# Mutating a nanobody against a DUF3805 domain protein

The target, a DUF3805 domain-containing protein from a Gammaproteobacteria bacterium: MKTFESNTWSINLPDDWDEEHDDEGVTLFNPHGSGALEISAVERDEVVDDGFLEFMAAEHLEAGAEPSEVEFGDFEGLEFGYGGDDDNYWREWYLRADNLMLYITYHCPLADEGGEDDEVDAILETLTLL

The starting nanobody, numbered sequentially along its chain: QVKLEESGGGLVQAGGSLRLSCAASGRDSNAYSMGWFRQTPGKERELVAAISQLGEYTHYADSVKGRFTISRDNAKSTVYLQMNSLKPEDTAVYYCAAFTLRPLLSYWGPGTQVTVSS

Modelled complex:
């Protein structure tokens, strides 16, 4: 296990996962795996409440999607899962801790659906507010 | 591409009201969440109010809750900000924005000045 650290949050990765990051966020992936995990953060001047998470997720909610309520490490919020028009399997998270929201996506080819899910969940369970 | 144009700004006495409008044009302009931001010189833009694509979800900054109301009329491709009980500290340039998270996109209007005198 190795650690990726931002200014406001951290996550642990298996040693065979890589990261690429830019000004908007980070992409985490196993070069021999099937998908990619993308994390970006929104830091607010106010505590992030459930209303803010629902607003950020409103596109899904207005389309009639029913989220799962989840907790991952120091964070909690909403998860959506779906098959996209791009032949990809998608999982999306809107997670909060204090004044921080994390917007997280995972995608892989639809044919590989579920194959990395347990590993992705284990990785997300290491999310830490700094 | 979405093009935004604000209107309705101006000078108003403290305690007064103004209604800002944001006309959106371009392909699929109703497919965006919309918001109002404001900025004073030397400070970063701050979110004032936001509204989802269908208008079912709204969000307000704490400083404006109970005084400001955001709404949208998708038949007119227009977003409104009703500003009541205005205070001198509400003085700023108000910007309309349209945005999505995936893909991450934002479009901004040129802004409209609101000045609240005591």
């Amino acid at each position: 296990m190795k650690t990726f650290e931002s200014n406001t949050w951290s996550i642990n990765l298996p040693d065979d996962w890589d990261e690429e990051h830019d000004d908007e966020g980070v992409t985490l992936f196993n070069p021999h795996g099937s998908g990619a995990l993308e994390i970006s953060a929104v830091e607010r001047d106010e505590v992030v409440d459930d209303g803010f998470l629902e607003f950020m997720a409103a596109e899904h909610l207005e389309a009639g999607a029913e989220p799962s309520e989840v907790e991952f490490g120091d964070f909690e919020g909403l998860e959506f899962g779906y098959g996209g028009d791009d032949d990809n399997y998608w999982r999306e998270w809107y997670l909060r801790a204090d004044n921080l929201m994390l917007y997280i996506t995972y995608h892989c080819p639809l044919a590989d659906e579920g194959g990395e899910d347990d590993e992705v969940d284990a990785i997300l369970e290491t999310l830490t507010l700094l | 591409q979405v093009k935004l144009e604000e209107s309705g700004g101006g000078l108003v006495q403290a305690g007064g009201s103004l209604r800002l409008s944001c006309a959106a044009s371009g392909r699929d302009s109703n497919a965006y969440s919309m918001g109002w931001f404001r900025q004073t010189p030397g400070k970063e833009r701050e979110l004032v109010a936001a509204i989802s694509q269908l208008g079912e979800y709204t969000h307000y900054a704490d400083s404006v809750k109970g005084r400001f109301t955001i709404s949208r009329d998708n038949a007119k491709s227009t977003v409104y900000l009703q500003m009541n009980s205005l205070k001198p500290e509400d003085t700023a340039v108000y910007y309309c924005a349209a945005f999505t998270l995936r893909p991450l996109l934002s479009y901004w209007g040129p802004g409209t000045q609101v000045t609240v005198s005591s």

The target's site combines an acidic helical stretch, carrying Phe52, Phe55, Met56 and Glu62, with strands bearing Tyr82, Trp90, Glu92 and Tyr103. The binder's CDR2 lies against the helical part, while CDR3 reaches the strands.

All structures and outcomes here are computed, and none is measured. Each mutant is built from, and compared with, the incumbent, the best design so far.

## Serine 33 to methionine, leucine 54 to alanine

Ser33 in CDR1 only grazes the target's Phe55, while Leu54 in CDR2 packs against and backbone-bonds to its Glu62. The mutant ranks higher and becomes the incumbent. Met33 rests against Phe55, probably adding hydrophobic contact, and Ala54 keeps both Glu62 interactions.

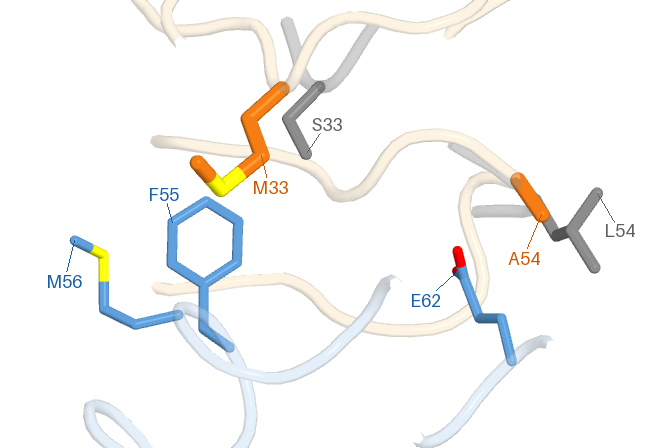
Leucine 54 to alanine and serine 33 to methionine by target Phe55, Met56 and Glu62, with old side chains gray, new ones orange and target residues blue. Here and below, any dashes link polar atoms that lie close in one sampled model; the text goes by what most predictions agree on, which may be fewer bonds.

## Methionine 33 to histidine, leucine 104 to tyrosine

Met33 covers the target's Phe55, and Leu104 in CDR3 touches its Glu24. This pair comes out far behind in the prediction. The pose shifts, putting His33 against target Glu59 and Tyr104 against Val42 and Met56. Losing methionine's nonpolar contact may contribute.

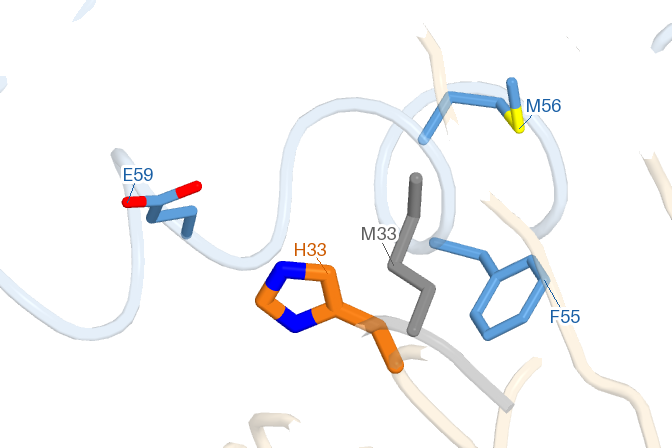
Methionine 33 to histidine, with target Phe55, Met56 and Glu59.

## Alanine 50 to isoleucine, arginine 102 to isoleucine

Ala50 in CDR2 touches the target's Phe55. Arg102 in CDR3 salt-bridges target Glu92, hydrogen-bonds to Tyr82 and lies against Trp90 and Tyr103. The change is predicted to be severely damaging, and no reliable pose emerges. Isoleucine cannot form that salt bridge, and may also crowd position 50.

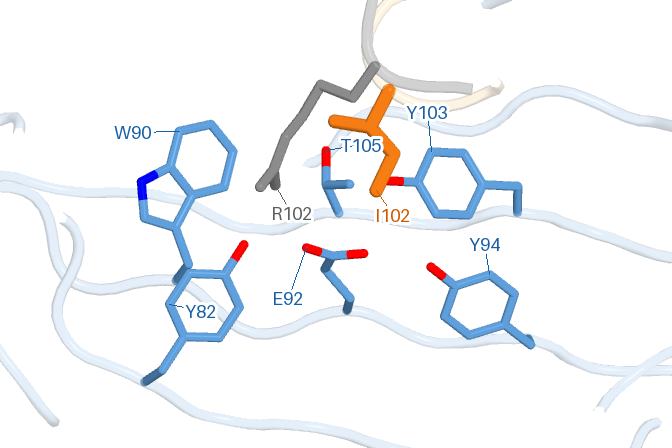
Arginine 102 to isoleucine, overlaid on the earlier pose near target Tyr82, Trp90 and Glu92.

## Leucine 101 to tyrosine, arginine 102 to glutamine

Leu101 in CDR3 nestles against the target's Met56, Tyr94 and Tyr103, beside Arg102's bridge to Glu92. The mutant ranks much lower. Tyr101 retains only Met56, and Gln102 hydrogen-bonds to target Tyr103 instead. Polarity alone may not replace the positive charge.

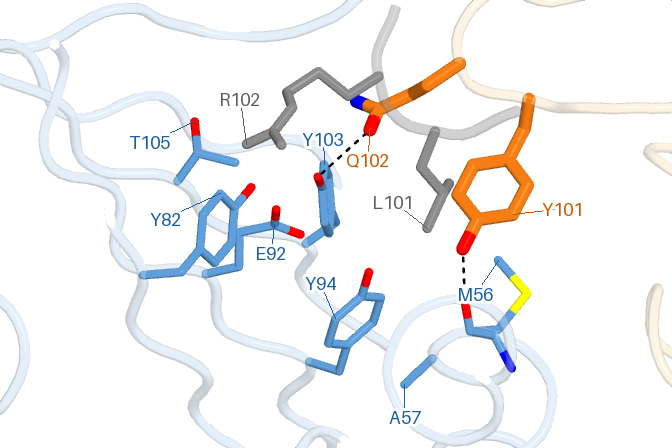
Leucine 101 to tyrosine and arginine 102 to glutamine, with target Met56, Glu92 and Tyr103.

## Arginine 102 to lysine, leucine 104 to arginine

Arg102 pairs with the target's Glu92, and Leu104 leans on its Glu24. These mutations come out ahead in the prediction and are carried forward. Lys102 preserves arginine's contacts, while Arg104 hydrogen-bonds to target Ser40 and the Ala41 backbone. Those bonds, and extra positive charge near an acidic surface, plausibly explain the gain.

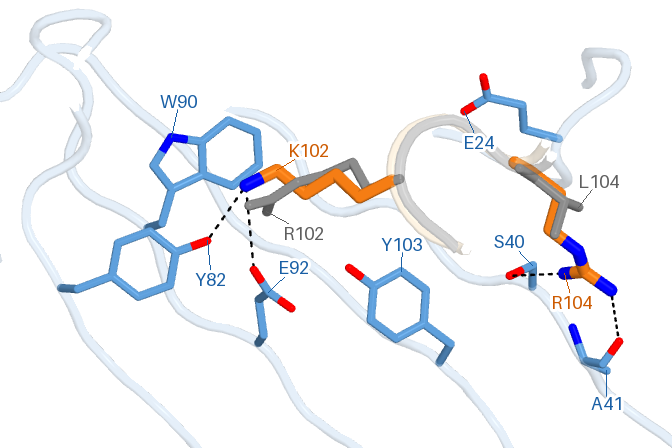
Arginine 102 to lysine and leucine 104 to arginine, with target Ser40, Ala41 and Glu92.

## Phenylalanine 99 to leucine, arginine 104 to asparagine

Phe99 in CDR3 meets the target's Phe55, and Arg104 bonds to its Ser40 and Ala41. The result ranks far below the incumbent. Neither smaller replacement holds a stable contact, perhaps for lack of reach. The pose moves, and the binder's Lys102 loses its salt bridge.

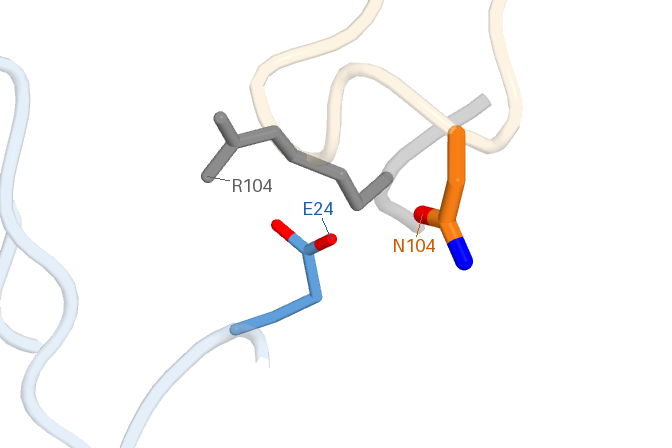
Arginine 104 to asparagine near target Glu24, with the old binder overlaid on the new pose.

## Serine 52 to tyrosine, glutamate 56 to tyrosine

In CDR2, Ser52 touches the target's Phe55 and hydrogen-bonds to its Glu62. Glu56 bonds to Glu62 through its backbone, despite their like charges. The prediction puts this mutant far behind, without a dependable pose. A ring may not fit the small serine's space.

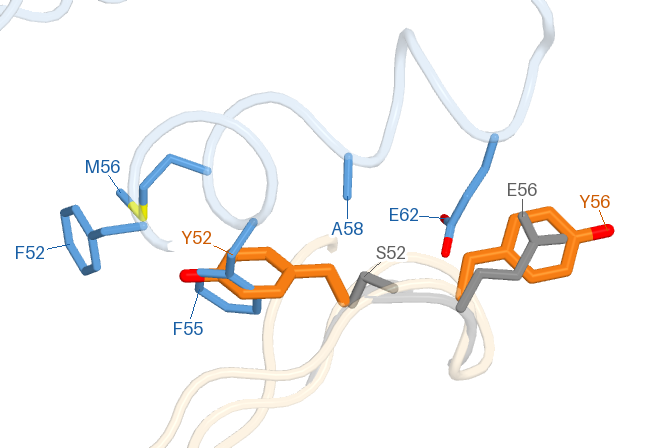
Serine 52 to tyrosine and glutamate 56 to tyrosine, overlaid on the earlier pose near target Phe55 and Glu62.

## Glutamate 56 to tyrosine, histidine 59 to phenylalanine

Glu56 adjoins the target's Glu62, while His59 in CDR2 hydrogen-bonds to target Arg44 and contacts Phe52 and Phe55. The pair is predicted to be tolerated, ranking about level, so the incumbent stays. Tyr56 keeps the backbone bond, and Phe59 packs against all three of histidine's partners. Since tyrosine fits at 56, Tyr52 is the likelier cause of the previous drop.

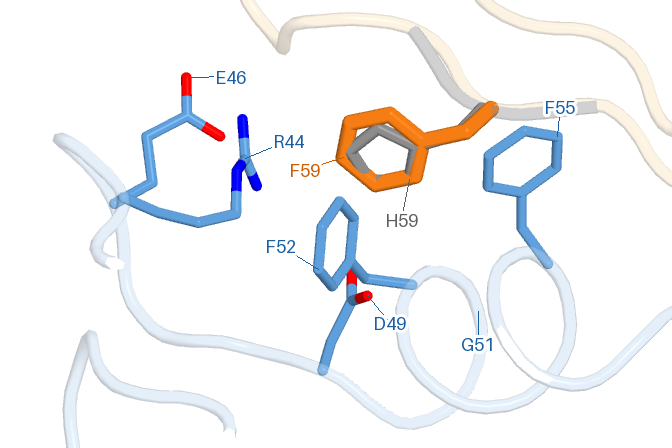
Histidine 59 to phenylalanine, with target Arg44, Phe52 and Phe55.

## Methionine 33 to isoleucine, tyrosine 57 to lysine

Met33 now touches the target's Phe55 and Met56. Tyr57 in CDR2 spreads across target Glu54, Phe55, Ala58, Leu61 and Glu62. This mutant ranks lower. Ile33 keeps only Phe55 and Lys57 only Ala58, suggesting that a favorable charge cannot make up for the lost packing.

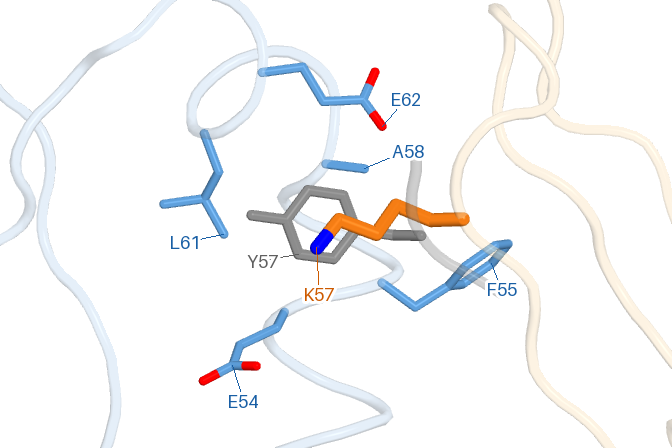
Tyrosine 57 to lysine, with target Phe55, Ala58 and Leu61.

## Methionine 33 to isoleucine, glutamine 53 to glycine

Met33 spans the target's Phe55 and Met56, and Gln53 in CDR2 rests on its Glu59. Together the mutations are predicted to be highly damaging. Ile33 again misses Met56, Gly53 merely brushes Glu62, and the binder's Ser52 and Phe99 leave Phe55. Glycine may loosen the loop, though its effect is not isolated.

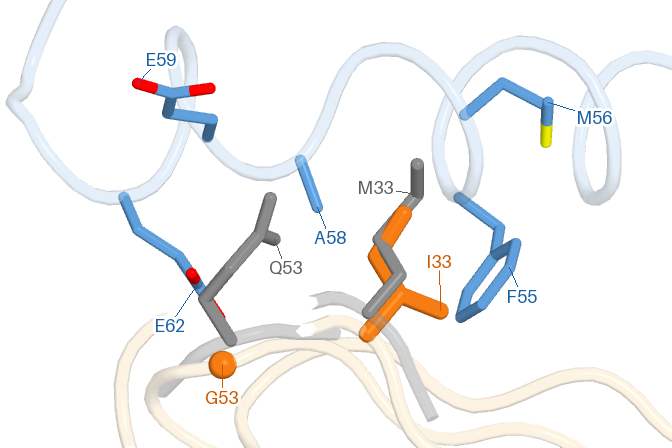
Methionine 33 to isoleucine and glutamine 53 to glycine, with target Phe55, Met56 and Glu59.

## Methionine 33 to tryptophan, tyrosine 57 to glutamate

Both original residues press on the target's helical patch around Phe55. The mutant falls far behind in the prediction and has no trustworthy pose. Glu57 would bring negative charge toward target Glu54 and Glu62, and Trp33 may be too bulky.

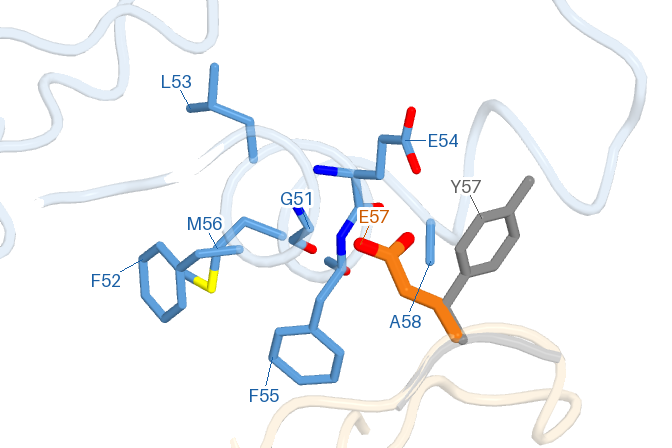
Tyrosine 57 to glutamate, overlaid on the earlier pose near target Glu54, Phe55 and Ala58.

## Tyrosine 57 to tryptophan, lysine 102 to valine

Tyr57 lies along the target's helix, and Lys102 bridges to its Glu92. This combination ranks much lower. Trp57 keeps all of tyrosine's partners, whereas Val102 touches only target Tyr103. That points to position 102, again stripped of its charge.

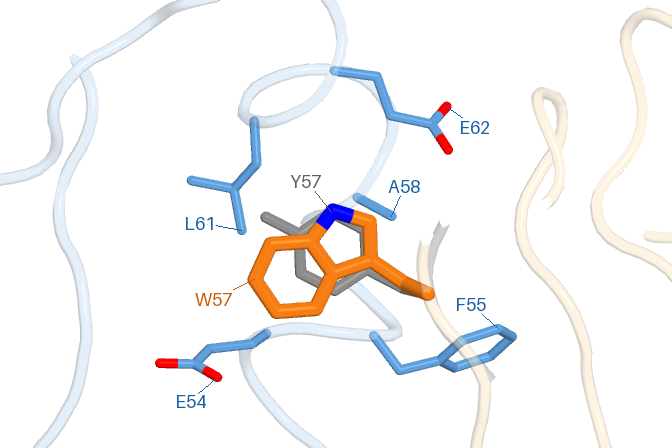
Tyrosine 57 to tryptophan, with target Glu54, Phe55, Ala58, Leu61 and Glu62.

## Serine 52 to alanine, leucine 101 to arginine

Ser52 hydrogen-bonds to the target's Glu62, and Leu101 sits against its Met56 and Tyr103. The prediction places the mutant far behind and cannot settle on a pose. Alanine removes the bonding hydroxyl and arginine puts charge into a nonpolar contact, so either could be responsible.

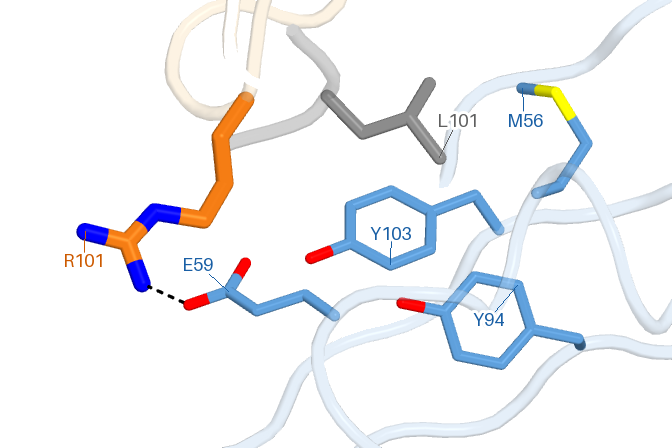
Leucine 101 to arginine, with target Met56, Glu59, Tyr94 and Tyr103.

## Glutamate 56 to leucine, histidine 59 to isoleucine

Glu56 faces the target's like-charged Glu62, while His59 contacts target Arg44, Phe52 and Phe55. The change is predicted to be advantageous and gives a new incumbent. Leu56 keeps the backbone bond without the repulsion, and Ile59 packs against both phenylalanines while giving up Arg44. The tyrosine and phenylalanine pair also removed that repulsion without gaining, so aliphatic shape may matter too.

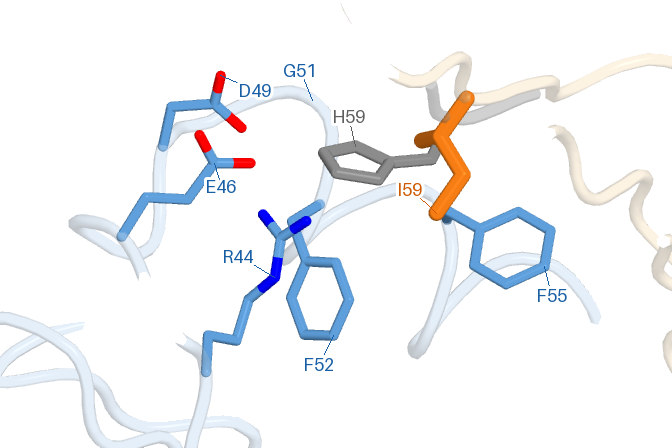
Histidine 59 to isoleucine, with target Arg44, Phe52 and Phe55.

## Methionine 33 to tyrosine, arginine 104 to phenylalanine

Met33 contacts the target's Phe55 and Met56, and Arg104 bonds to its Ala41 backbone. The mutant ranks lower. Tyr33 gains hydrogen bonds to the backbone of Phe55 and Met56, but the binder's Ser52, Gln53 and Phe99 lose packing, and Phe104 finds no lasting partner. Those losses apparently outweigh the new bonds.

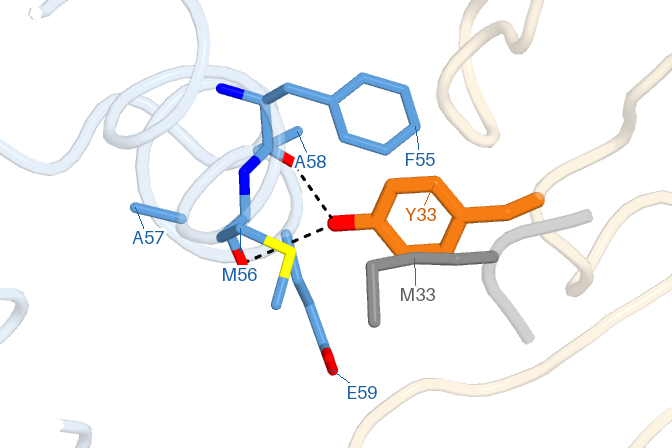
Methionine 33 to tyrosine, with target Phe55, Met56 and Ala58.

## Alanine 54 to aspartate, phenylalanine 99 to glutamine

Ala54 sits against the target's Glu62, and Phe99 against its Phe55. This pair is predicted to be very damaging, leaving no credible pose. Aspartate probably repels Glu62, while glutamine gives up an aromatic contact.

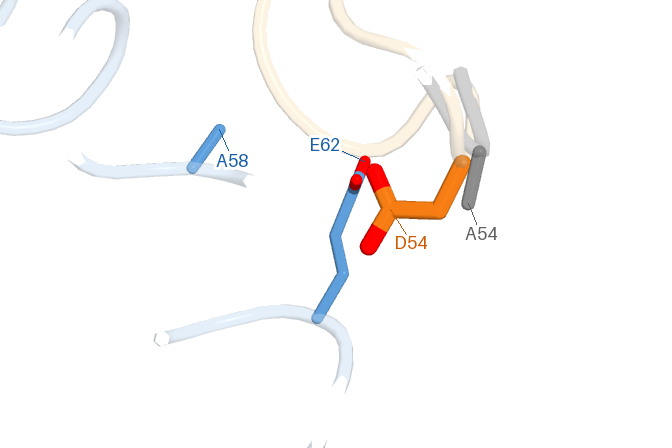
Alanine 54 to aspartate, overlaid on the earlier pose near target Ala58 and Glu62.

## Phenylalanine 99 to tyrosine, arginine 104 to tyrosine

Phe99 packs against the target's Phe55, and Arg104 reaches its Ala41 backbone. The mutant comes out behind in the prediction. Tyr99 retains Phe55, but Tyr104 trades the hydrogen bond for contact with target Glu24, making the loss of arginine the likelier cost.

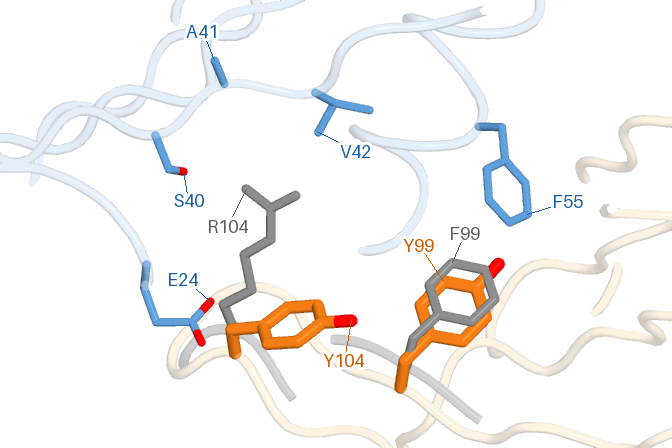
Arginine 104 to tyrosine and phenylalanine 99 to tyrosine, with target Glu24, Ala41 and Phe55.

## The overall best design

The best design carries Met33, Ala54, Leu56, Ile59, Lys102 and Arg104. It ranks far above the start, with a confidently predicted interface.

Its sequence: QVKLEESGGGLVQAGGSLRLSCAASGRDSNAYMMGWFRQTPGKERELVAAISQAGLYTIYADSVKGRFTISRDNAKSTVYLQMNSLKPEDTAVYYCAAFTLKPRLSYWGPGTQVTVSS

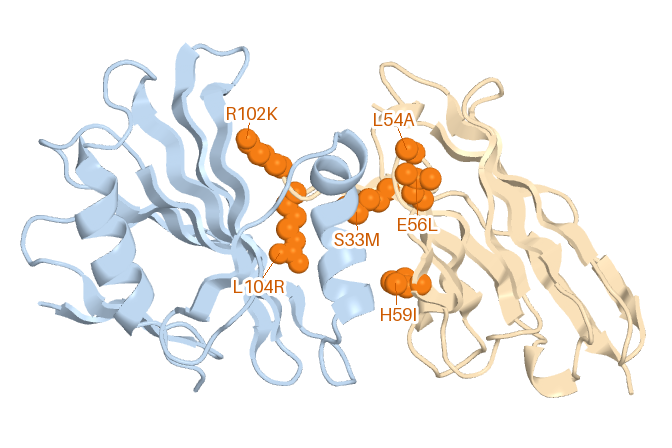
The final complex, with the target pale blue, the binder pale orange and side chains that differ from the start as orange spheres.

## What this target wants

Every mutant changes two positions, so individual preferences are inferences. The predictions favor hydrophobic cover around the target's Phe55, supplied by the binder's Met33, a small Ala50, aromatics at 57 and 99, and an aliphatic residue at 59. Binder Leu101 extends that cover to target Met56 and Tyr103.

Around the target's Glu62, they favor the hydroxyl of binder Ser52 and backbone hydrogen bonds from positions 54 to 56, with uncharged side chains. Along the strands, they favor lysine or arginine at binder position 102 to pair with target Glu92, and arginine at 104 to reach the Ala41 backbone.

The predictions argue against acidic residues at binder positions 54 and 57, extra bulk at 50 or 52, rings at 33 or 104, glycine at 53 and loss of the positive charge at 102.